An antibody Fv against a LAGLIDADG homing endonuclease domain

A helical tyrosine marks this site, with residues of both antibody chains gathered around its ring. The target is a LAGLIDADG homing endonuclease domain-containing protein from a Candidatus Woesearchaeota archaeon, and the sequence may cover just one domain. Every structure here is computed, and every binding outcome is inferred from those structures rather than measured.

Target sequence: MLTKLTFQGVLNLRTKKEGNGEAVIYTYKLIHLPKKDKIRFFYALKGRNGKKGILERLKIEQLGRTVLLASANKEKELDEFFAYWRCKPKKTRVKLL

Starting Fv: VH: EVQLVESGGGLVQPGGSLRLSCAASGFTFSDYDMSWVRQAPGKGLEWVSLISSSSITNYADSVKGRFIISRDNSKNTLYLQMNSLRAEDTAVYYCARIIYPGLLDVWGQGTTVTVSS VL: DIQLTQSPSFLSASVGDRVTITCRASQGSTIHVAWYQQKPGKAPKLLIYGGITLRSGVPSRFSGSGSGTEFKLTISSLQPEDFATYYCQQDENDYSATFGQGTRLEIK

Computed backbone of the complex, before any changes:
């Protein structure tokens, strides 16, 4: 109940449209990365100094510090991004109403 | 299908100029950083230059001040203007897409530049 | 600036052999080593990224390992199509790239 209303009030309509209502929530950790690589990951995620990050490039919504919402059609490329960083995110499949 | 096709290579005399082009297709070109990499005959790969999605550039020391990387996002095209060419610039020039930091995931087939008197 | 040194620079091996190519960085620790294969007259092809992850479509006989300043590419059972030159590559600051000098793998 609450999760359904919260998702409707927070979620980007673009994400719902692009995935035909199907999306994946990614929850990840960076504890395996040295401090230098955590900083590089953050910039790869969000962008810096004229470089687009993956959130902008794939139009991925950030729901929290380590929580992403991606339409289903972006899942493969986002999985590859996490593999590049040796991350093993928890993936939760959802339908956006 | 993601494709990169280089053109504009040829024979040029030392001190001359040449402009290379790389036509991109199958992806949103403006979202990606791009790079030029060259390979002299019988030698290894040498990074030449990089341009970010927002046109921030960097160059290898060996070409700095002589080569100018640029992009036209409306034409999905990467360029390399090569000036004051030297014999040691003789190489196959590859354009490549940067998908993640430092990772060149798609390469063109290359265009050959020969600098000879 | 980072230097990448590959060893050996040249390797002669037989089909079915297990081969290992080493890439050493002059400084720093990174997980962003990539490995490329290049056949004569062709563009390089990405094999391994993040030091250990195989690109989709790359045969499972290829593997990557290593950390810190030393990284390895291993081919567990060499096939005829694997005779090529192999390059390691990394980027320390996201605005440059450095390649190793290459390892040429030839049929014995």
């Amino acid at each position: 109940m609450l999760t359904k209303l919260t998702f409707q009030g927070v979620l980007n309509l673009r994400t719902k449209k692009e995935g035909n209502g199907e999306a994946v929530i990614y929850t990840y950790k960076l504890i395996h990365l040295p401090k230098k690589d955590k900083i590089r990951f953050f910039y790869a995620l969000k962008g810096r100094n004229g470089k687009k990050g993956i959130l902008e490039r794939l139009k991925i919504e950030q729901l929290g510090r380590t929580v992403l919402l991606a339409s289903a059609n972006k899942e493969k490329e986002l999985d590859e991004f996490f593999a590049y960083w040796r991350c093993k995110p928890k993936k939760t499949r959802v339908k956006l109403l | 299908e993601v494709q990169l096709v280089e053109s504009g290579g040829g024979l040029v005399q030392p001190g001359g100029s040449l402009r290379l082009s790389c036509a991109a297709s199958g992806f949103t070109f403006s979202d990606y950083d791009m790079s030029w990499v060259r390979q002299a005959p019988g030698k290894g790969l040498e990074w030449v230059s990089l341009i970010s999605s927002s046109s921030i550039t960097n160059y290898a020391d060996s070409v700095k001040g002589r080569f100018i990387i640029s992009r036209d996002n409306s034409k999905n095209t990467l360029y390399l203007q090569m000036n004051s060419l030297r014999a040691e610039d003789t190489a196959v020039y590859y354009c490549a897409r940067i998908i993640y930091p430092g990772l060149l995931d798609v390469w063109g087939q290359g265009t050959t530049v020969t600098v000879s008197s | 600036d980072i230097q990448l040194t590959q060893s050996p620079s040249f390797l002669s091996a037989s089909v079915g052999d297990r081969v290992t190519i080493t890439c050493r960085a002059s400084q720093g620790s990174t997980i962003h080593v990539a490995w490329y294969q290049q056949k004569p007259g062709k563009a390089p092809k990405l094999l391994i990224y993040g030091g250990i992850t195989l690109r989709s479509g790359v045969p499972s006989r290829f593997s990557g390992s290593g950390s810190g300043t030393e990284f390895k590419l291993t081919i567990s059972s060499l096939q005829p199509e694997d005779f090529a030159t192999y390059y390691c590559q990394q980027d320390e600051n996201d605005y440059s790239a450095t390649f190793g000098q290459g390892t040429r793998l030839e049929i014995k």

Binder residues carry HC (heavy chain) or LC (light chain), numbered sequentially along each chain, and all other residues are the target's. The tyrosine is Tyr84, and the site around it is rich in basic residues, including Lys36, Arg40, Lys51, Lys52, Arg57 and Arg86. Each mutant is made from and compared with the reference, the best design so far.

The first mutant swaps HC isoleucine 56 to serine and LC histidine 32 to tyrosine. The isoleucine grazes Asn49 and Gly50, while the histidine rests against Arg40, Tyr84 and Trp85. This form of the binder is predicted to grip the target far less tightly, and is dropped. It has no reliable pose. The larger ring may crowd the site, but the two swaps cannot be judged separately.

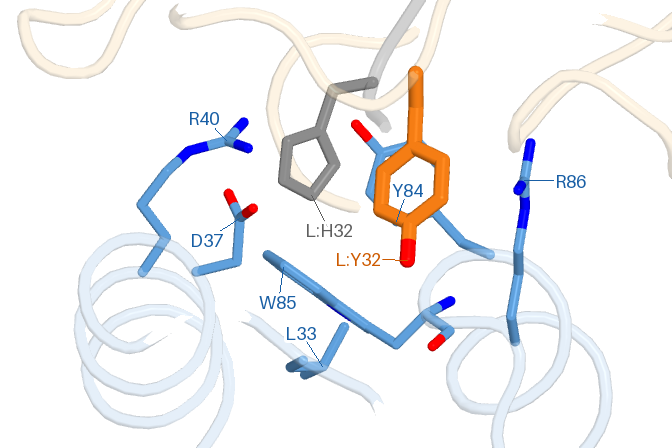
LC histidine 32 to tyrosine near Arg40, Tyr84 and Trp85, with the old side chain gray, the new one orange and target residues blue. Dashes in these pictures mark polar contacts in a single prediction; the text counts only contacts that most of the models share.

LC aspartate 91 to glutamate lengthens a residue whose backbone hydrogen-bonds to Arg40. The variant is predicted to bind worse and is set aside. Its placement is uncertain, so no contacts explain why a swap that keeps the charge costs anything here.

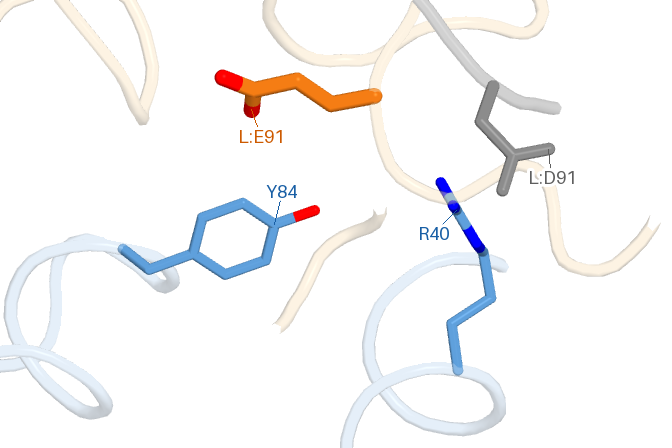
LC aspartate 91 to glutamate, laid onto the earlier design's pose beside Arg40 and Tyr84.

LC threonine 53 to serine removes a methyl group from a CDR-L2 residue that brushes Ala83. Predicted binding improves, and this mutant becomes the reference. Serine touches Ala83 just as lightly, but LC Arg55 gains a salt bridge with Glu80. The smaller side chain may let the loop settle closer to the helix.

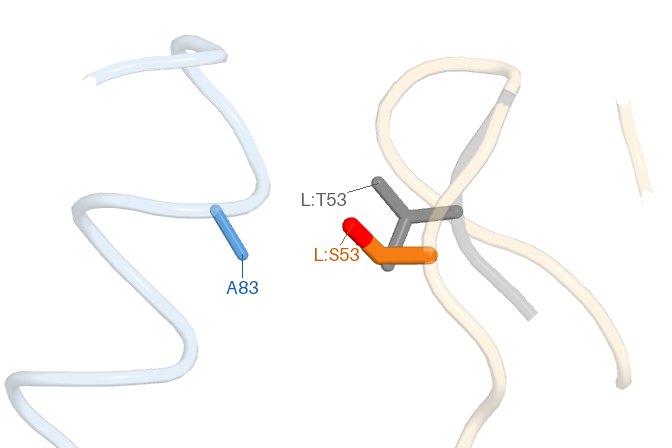
LC threonine 53 to serine beside Ala83.

LC asparagine 93 to aspartate adds a charge at a CDR-L3 position with no lasting target contact. The prediction flags probably no change in affinity, and the reference stays. The aspartate finds no partner either, which suggests that negative charge alone earns little, even at a basic site.

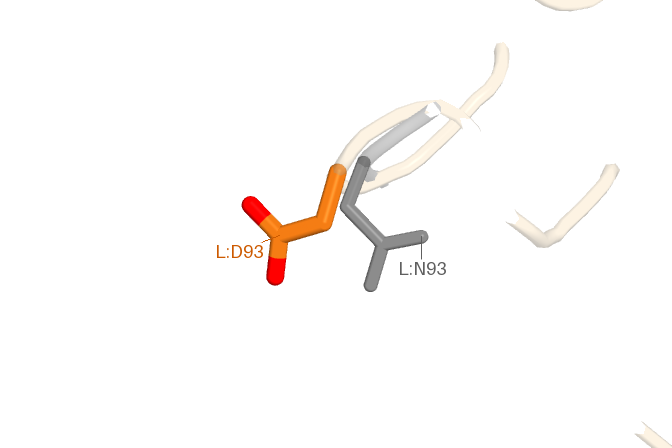
LC asparagine 93 to aspartate, with no target residue close enough to draw.

LC tyrosine 95 to tryptophan enlarges a ring lying against Lys51. With this swap, modelled affinity rises, and the mutant becomes the reference. Tryptophan stays on Lys51, and its broader face plausibly covers the lysine's carbon chain better. HC Ser52 now meets Lys51, HC Pro101 meets Trp85 and LC Ser56 hydrogen-bonds to Lys76, although LC Asp91 loses a salt bridge with Arg40.

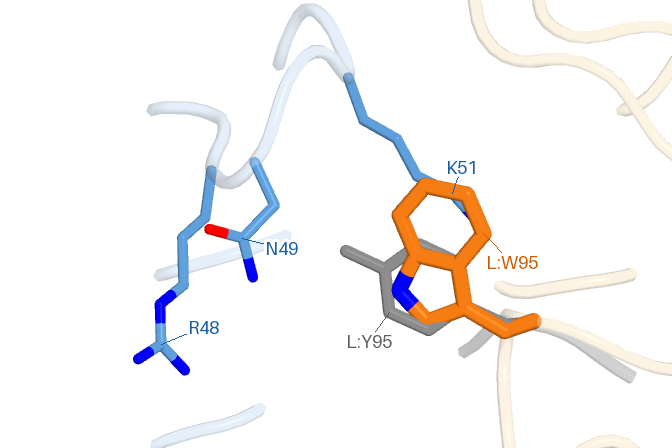
LC tyrosine 95 to tryptophan near Arg48, Asn49 and Lys51.

LC glycine 50 to asparagine adds a side chain where the backbone hydrogen-bonds to Arg86. This form is expected to grip about as tightly, so glycine stays. Asparagine keeps that bond, adds one to the Ala83 backbone and leans on Tyr84 and Arg86. The gains may be offset as LC Tyr49 leaves Glu80 and LC Ser56 leaves Lys76.

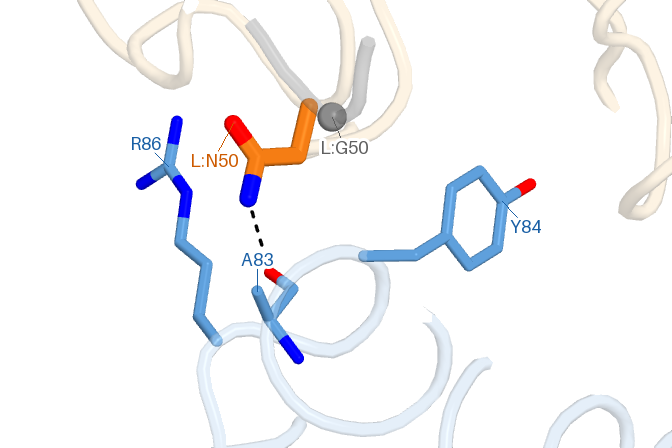
LC glycine 50 to asparagine among Ala83, Tyr84 and Arg86.

LC histidine 32 to phenylalanine replaces a ring that now hydrogen-bonds to Arg40 and Tyr84 and rests against Tyr84 and Trp85. The variant is predicted to bind worse, and histidine stays. Phenylalanine touches Asp37, Arg40, Tyr84 and Trp85 but cannot make those hydrogen bonds, and the LC Ser56 bond to Lys76 also goes. The position seems to need a compact, polar ring.

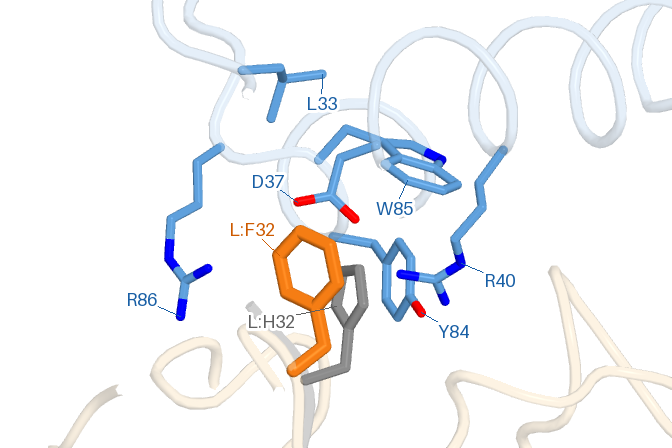
LC histidine 32 to phenylalanine near Asp37, Arg40, Tyr84 and Trp85.

HC proline 101 to phenylalanine alters a CDR-H3 residue nestled against Ala44, Tyr84 and Trp85. Computed binding worsens, and the swap is dropped. The new ring contacts Arg40, Ala44 and Trp85 but not Tyr84, and neighboring HC Tyr100 loses its Glu77 backbone bond and its packing with Glu80. The bulk probably shifts the loop.

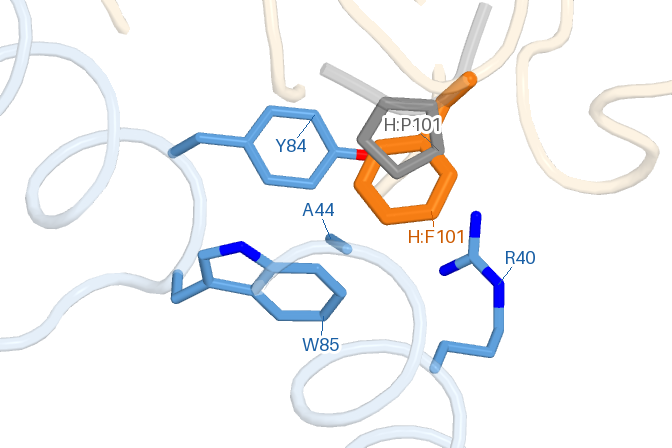
HC proline 101 to phenylalanine among Arg40, Ala44, Tyr84 and Trp85.

HC tyrosine 32 to lysine is paired with LC histidine 32 to phenylalanine. The tyrosine lies against Arg57, and the histidine engages Arg40, Tyr84 and Trp85. The prediction flags a large affinity loss, and neither swap is kept. Lysine makes no stable contact, HC Asp31 lets go of Lys52 and Arg57, and phenylalanine sits by Leu33, Asp37 and Trp85. Since phenylalanine alone does less harm, the lysine probably adds to it, perhaps through repulsion by Arg57.

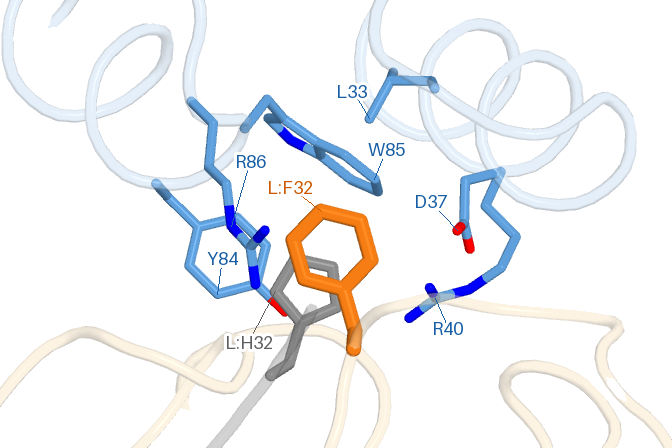
LC histidine 32 to phenylalanine in the double mutant, near Leu33, Asp37, Arg40, Tyr84 and Trp85.

HC aspartate 33 to leucine comes with LC serine 53 to arginine. The aspartate forms a salt bridge with Lys51, and the serine skims Ala83. Modelled affinity falls sharply, and the reference is unchanged. No dependable pose emerges. Leucine cannot pair with the lysine's charge, and arginine brings bulk and positive charge toward a basic site, so either or both could be responsible.

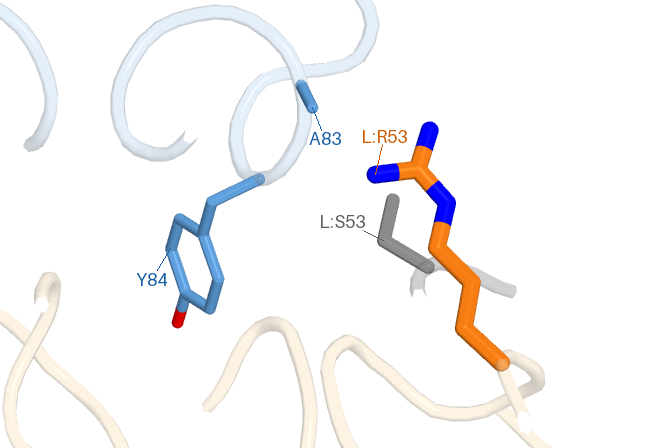
LC serine 53 to arginine near Ala83 and Tyr84.

LC serine 53 to tyrosine puts a ring at that same light contact with Ala83. This form is predicted to grip less tightly, so serine stays. Tyrosine presses on Ala83, but LC Ser56 loses its bond to Lys76 and LC Glu92 its backbone bond to Arg40. As with threonine, a larger side chain may keep the light chain from seating well.

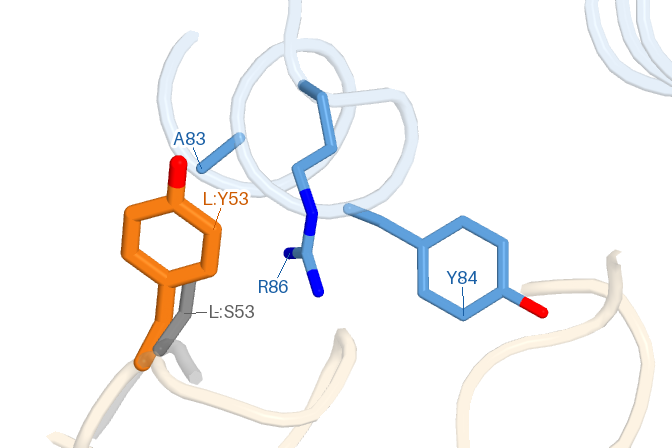
LC serine 53 to tyrosine near Ala83, Tyr84 and Arg86.

HC tyrosine 32 to glutamine trades the ring against Arg57 for a flexible amide. The variant is expected to bind worse and is dropped. Glutamine still reaches Arg57, but the bonds from LC His32 to Arg40 and LC Ser56 to Lys76 disappear. An aromatic face likely supports the arginine's flat, charged end better than glutamine or lysine does.

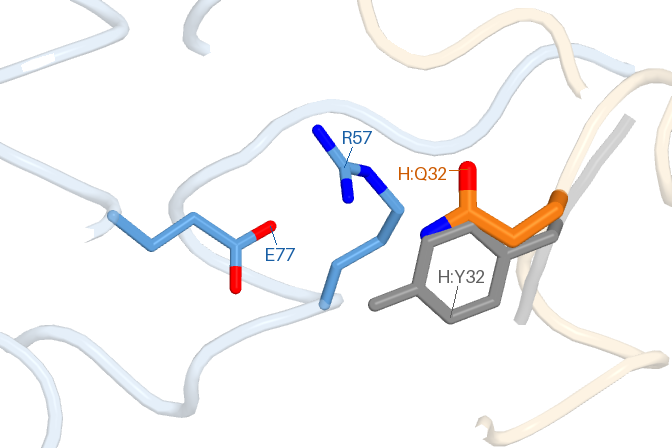
HC tyrosine 32 to glutamine near Arg57 and Glu77.

LC threonine 30 to leucine changes a CDR-L1 residue with no consistent target contact. Predicted binding holds, and threonine stays. Leucine only grazes Arg86, while LC Asp91 loses its backbone bond to Arg40 and LC Glu92 its salt bridge with Lys36. The contacts do not explain why these losses make so little difference.

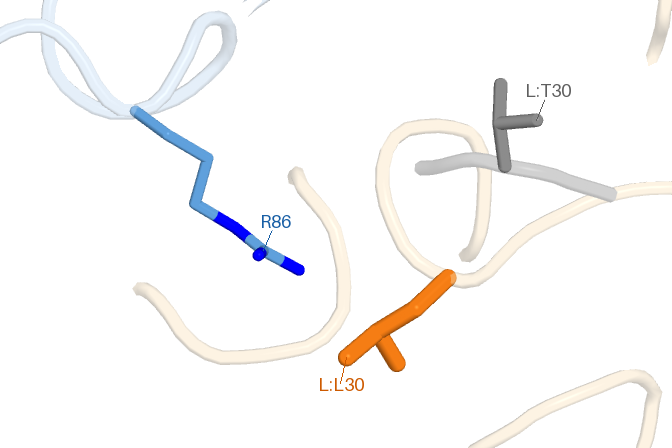
LC threonine 30 to leucine near Arg86, with the old binder laid onto the new pose.

HC proline 101 to glycine removes the ring that sits against Ala44, Tyr84 and Trp85. The prediction flags an affinity gain, and this mutant becomes the reference. Glycine merely brushes Arg40 and Tyr84, and LC Asp91 exchanges its backbone bond to Arg40 for a salt bridge. Hydrogen bonds from HC Tyr100 to the Phe81 backbone and LC His32 to Arg40 are lost. Together with the phenylalanine result, this suggests that room or flexibility matters more here than packing.

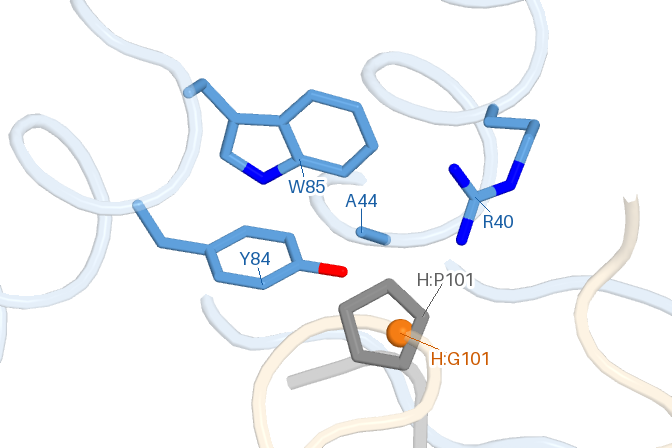
HC proline 101 to glycine among Arg40, Ala44, Tyr84 and Trp85.

HC serine 53 to threonine is combined with HC glycine 102 to methionine. The serine hydrogen-bonds to the backbone of Gly50 and Lys52, and the glycine lightly touches Tyr84. Modelled affinity rises, and both swaps enter the reference. Threonine keeps the backbone bonds and adds packing against Lys52, plausibly through its methyl group. Methionine skims Lys51 and Tyr84, and LC His32 regains its bond to Arg40. Neither swap is tried alone, so the credit cannot be divided.

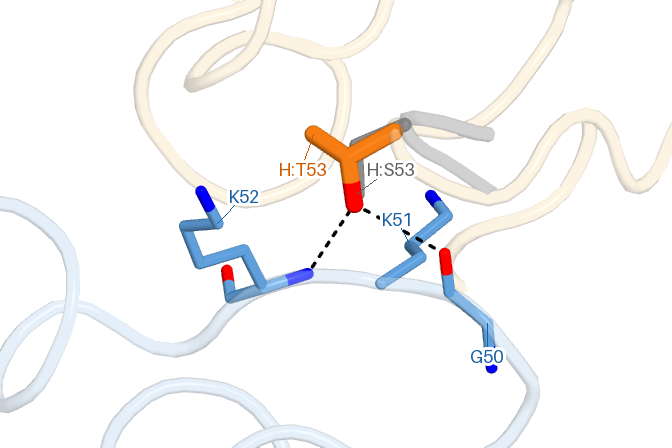
HC serine 53 to threonine beside Gly50, Lys51 and Lys52.

LC aspartate 91 to glutamate returns, now replacing a residue salt-bridged to Arg40. This form is predicted to grip about as tightly, so aspartate stays. Glutamate keeps the bridge and hydrogen-bonds to Tyr84, and LC His32 gains a bond to the Tyr84 backbone, but LC Glu92 loses its bridge to Lys36. The same swap fares worse in the starting design, so its effect appears to depend on the surrounding residues.

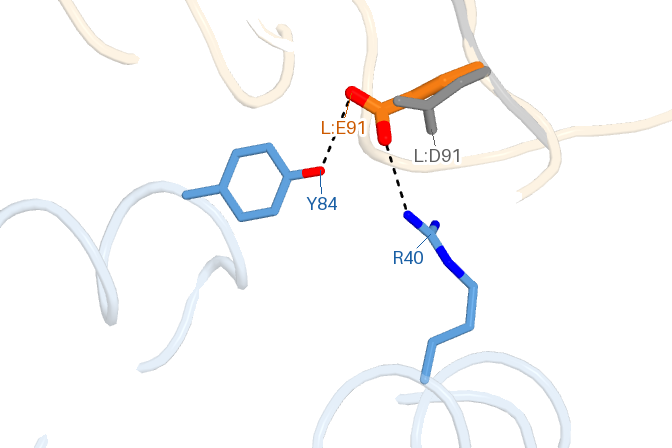
LC aspartate 91 to glutamate beside Arg40 and Tyr84.

HC threonine 53 to leucine replaces the residue that bonds to the Gly50 and Lys52 backbone and rests against Lys52. The variant is predicted to bind far worse and is dropped. Leucine keeps the packing but loses those bonds, and HC Tyr100 loses a hydrogen bond to Glu80. The hydroxyl shared by serine and threonine is probably what holds this target loop.

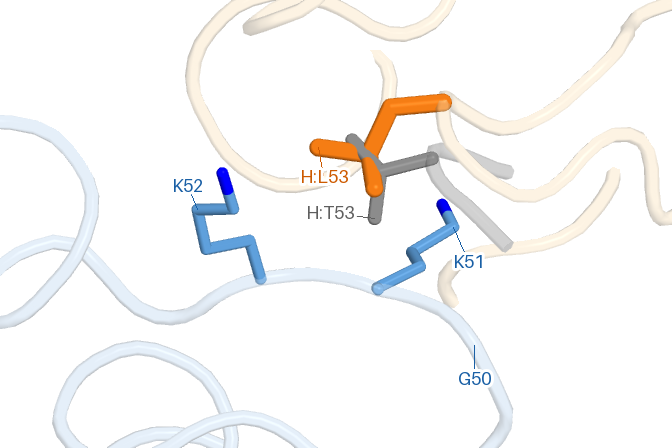
HC threonine 53 to leucine beside Gly50, Lys51 and Lys52.

The best design overall carries LC threonine 53 to serine, LC tyrosine 95 to tryptophan, HC proline 101 to glycine, HC serine 53 to threonine and HC glycine 102 to methionine. It is predicted to bind far better than the starting Fv, with a confidently modelled interface.

Final Fv: VH: EVQLVESGGGLVQPGGSLRLSCAASGFTFSDYDMSWVRQAPGKGLEWVSLISTSSITNYADSVKGRFIISRDNSKNTLYLQMNSLRAEDTAVYYCARIIYGMLLDVWGQGTTVTVSS VL: DIQLTQSPSFLSASVGDRVTITCRASQGSTIHVAWYQQKPGKAPKLLIYGGISLRSGVPSRFSGSGSGTEFKLTISSLQPEDFATYYCQQDENDWSATFGQGTRLEIK

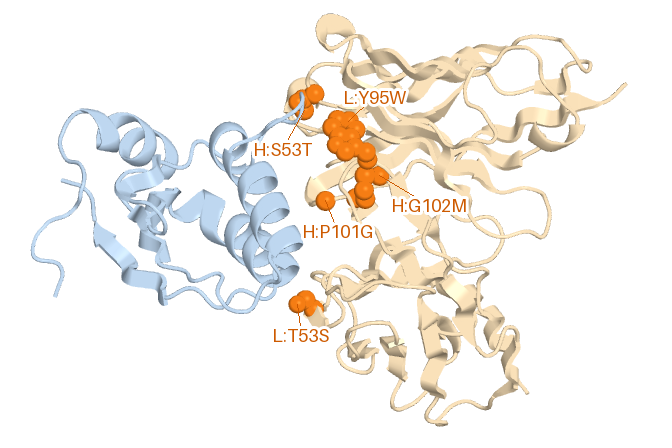
The whole final complex, with the target pale blue, the binder pale orange and side chains that differ from the start as orange spheres.

The predictions favor a binder that surrounds Tyr84 with HC Tyr100, HC Leu103, LC Tyr49 and LC His32, whose polar ring also bonds to Arg40. The Gly50 to Lys52 loop suits small hydroxyl side chains at HC positions 52 to 54, while aromatic faces suit Lys51 (LC Trp95) and Arg57 (HC Tyr32). The favored design also matches charges directly: HC Asp31 with Lys52, HC Asp33 with Lys51, LC Asp91 and LC Asp94 with Arg40, LC Glu92 with Lys36, and LC Arg55 with Glu80. Small residues do best at HC position 101 and LC position 53. The predictions argue against large rings at those two positions, against nonpolar replacements for LC His32 or HC Thr53, and probably against positive charge facing Arg57.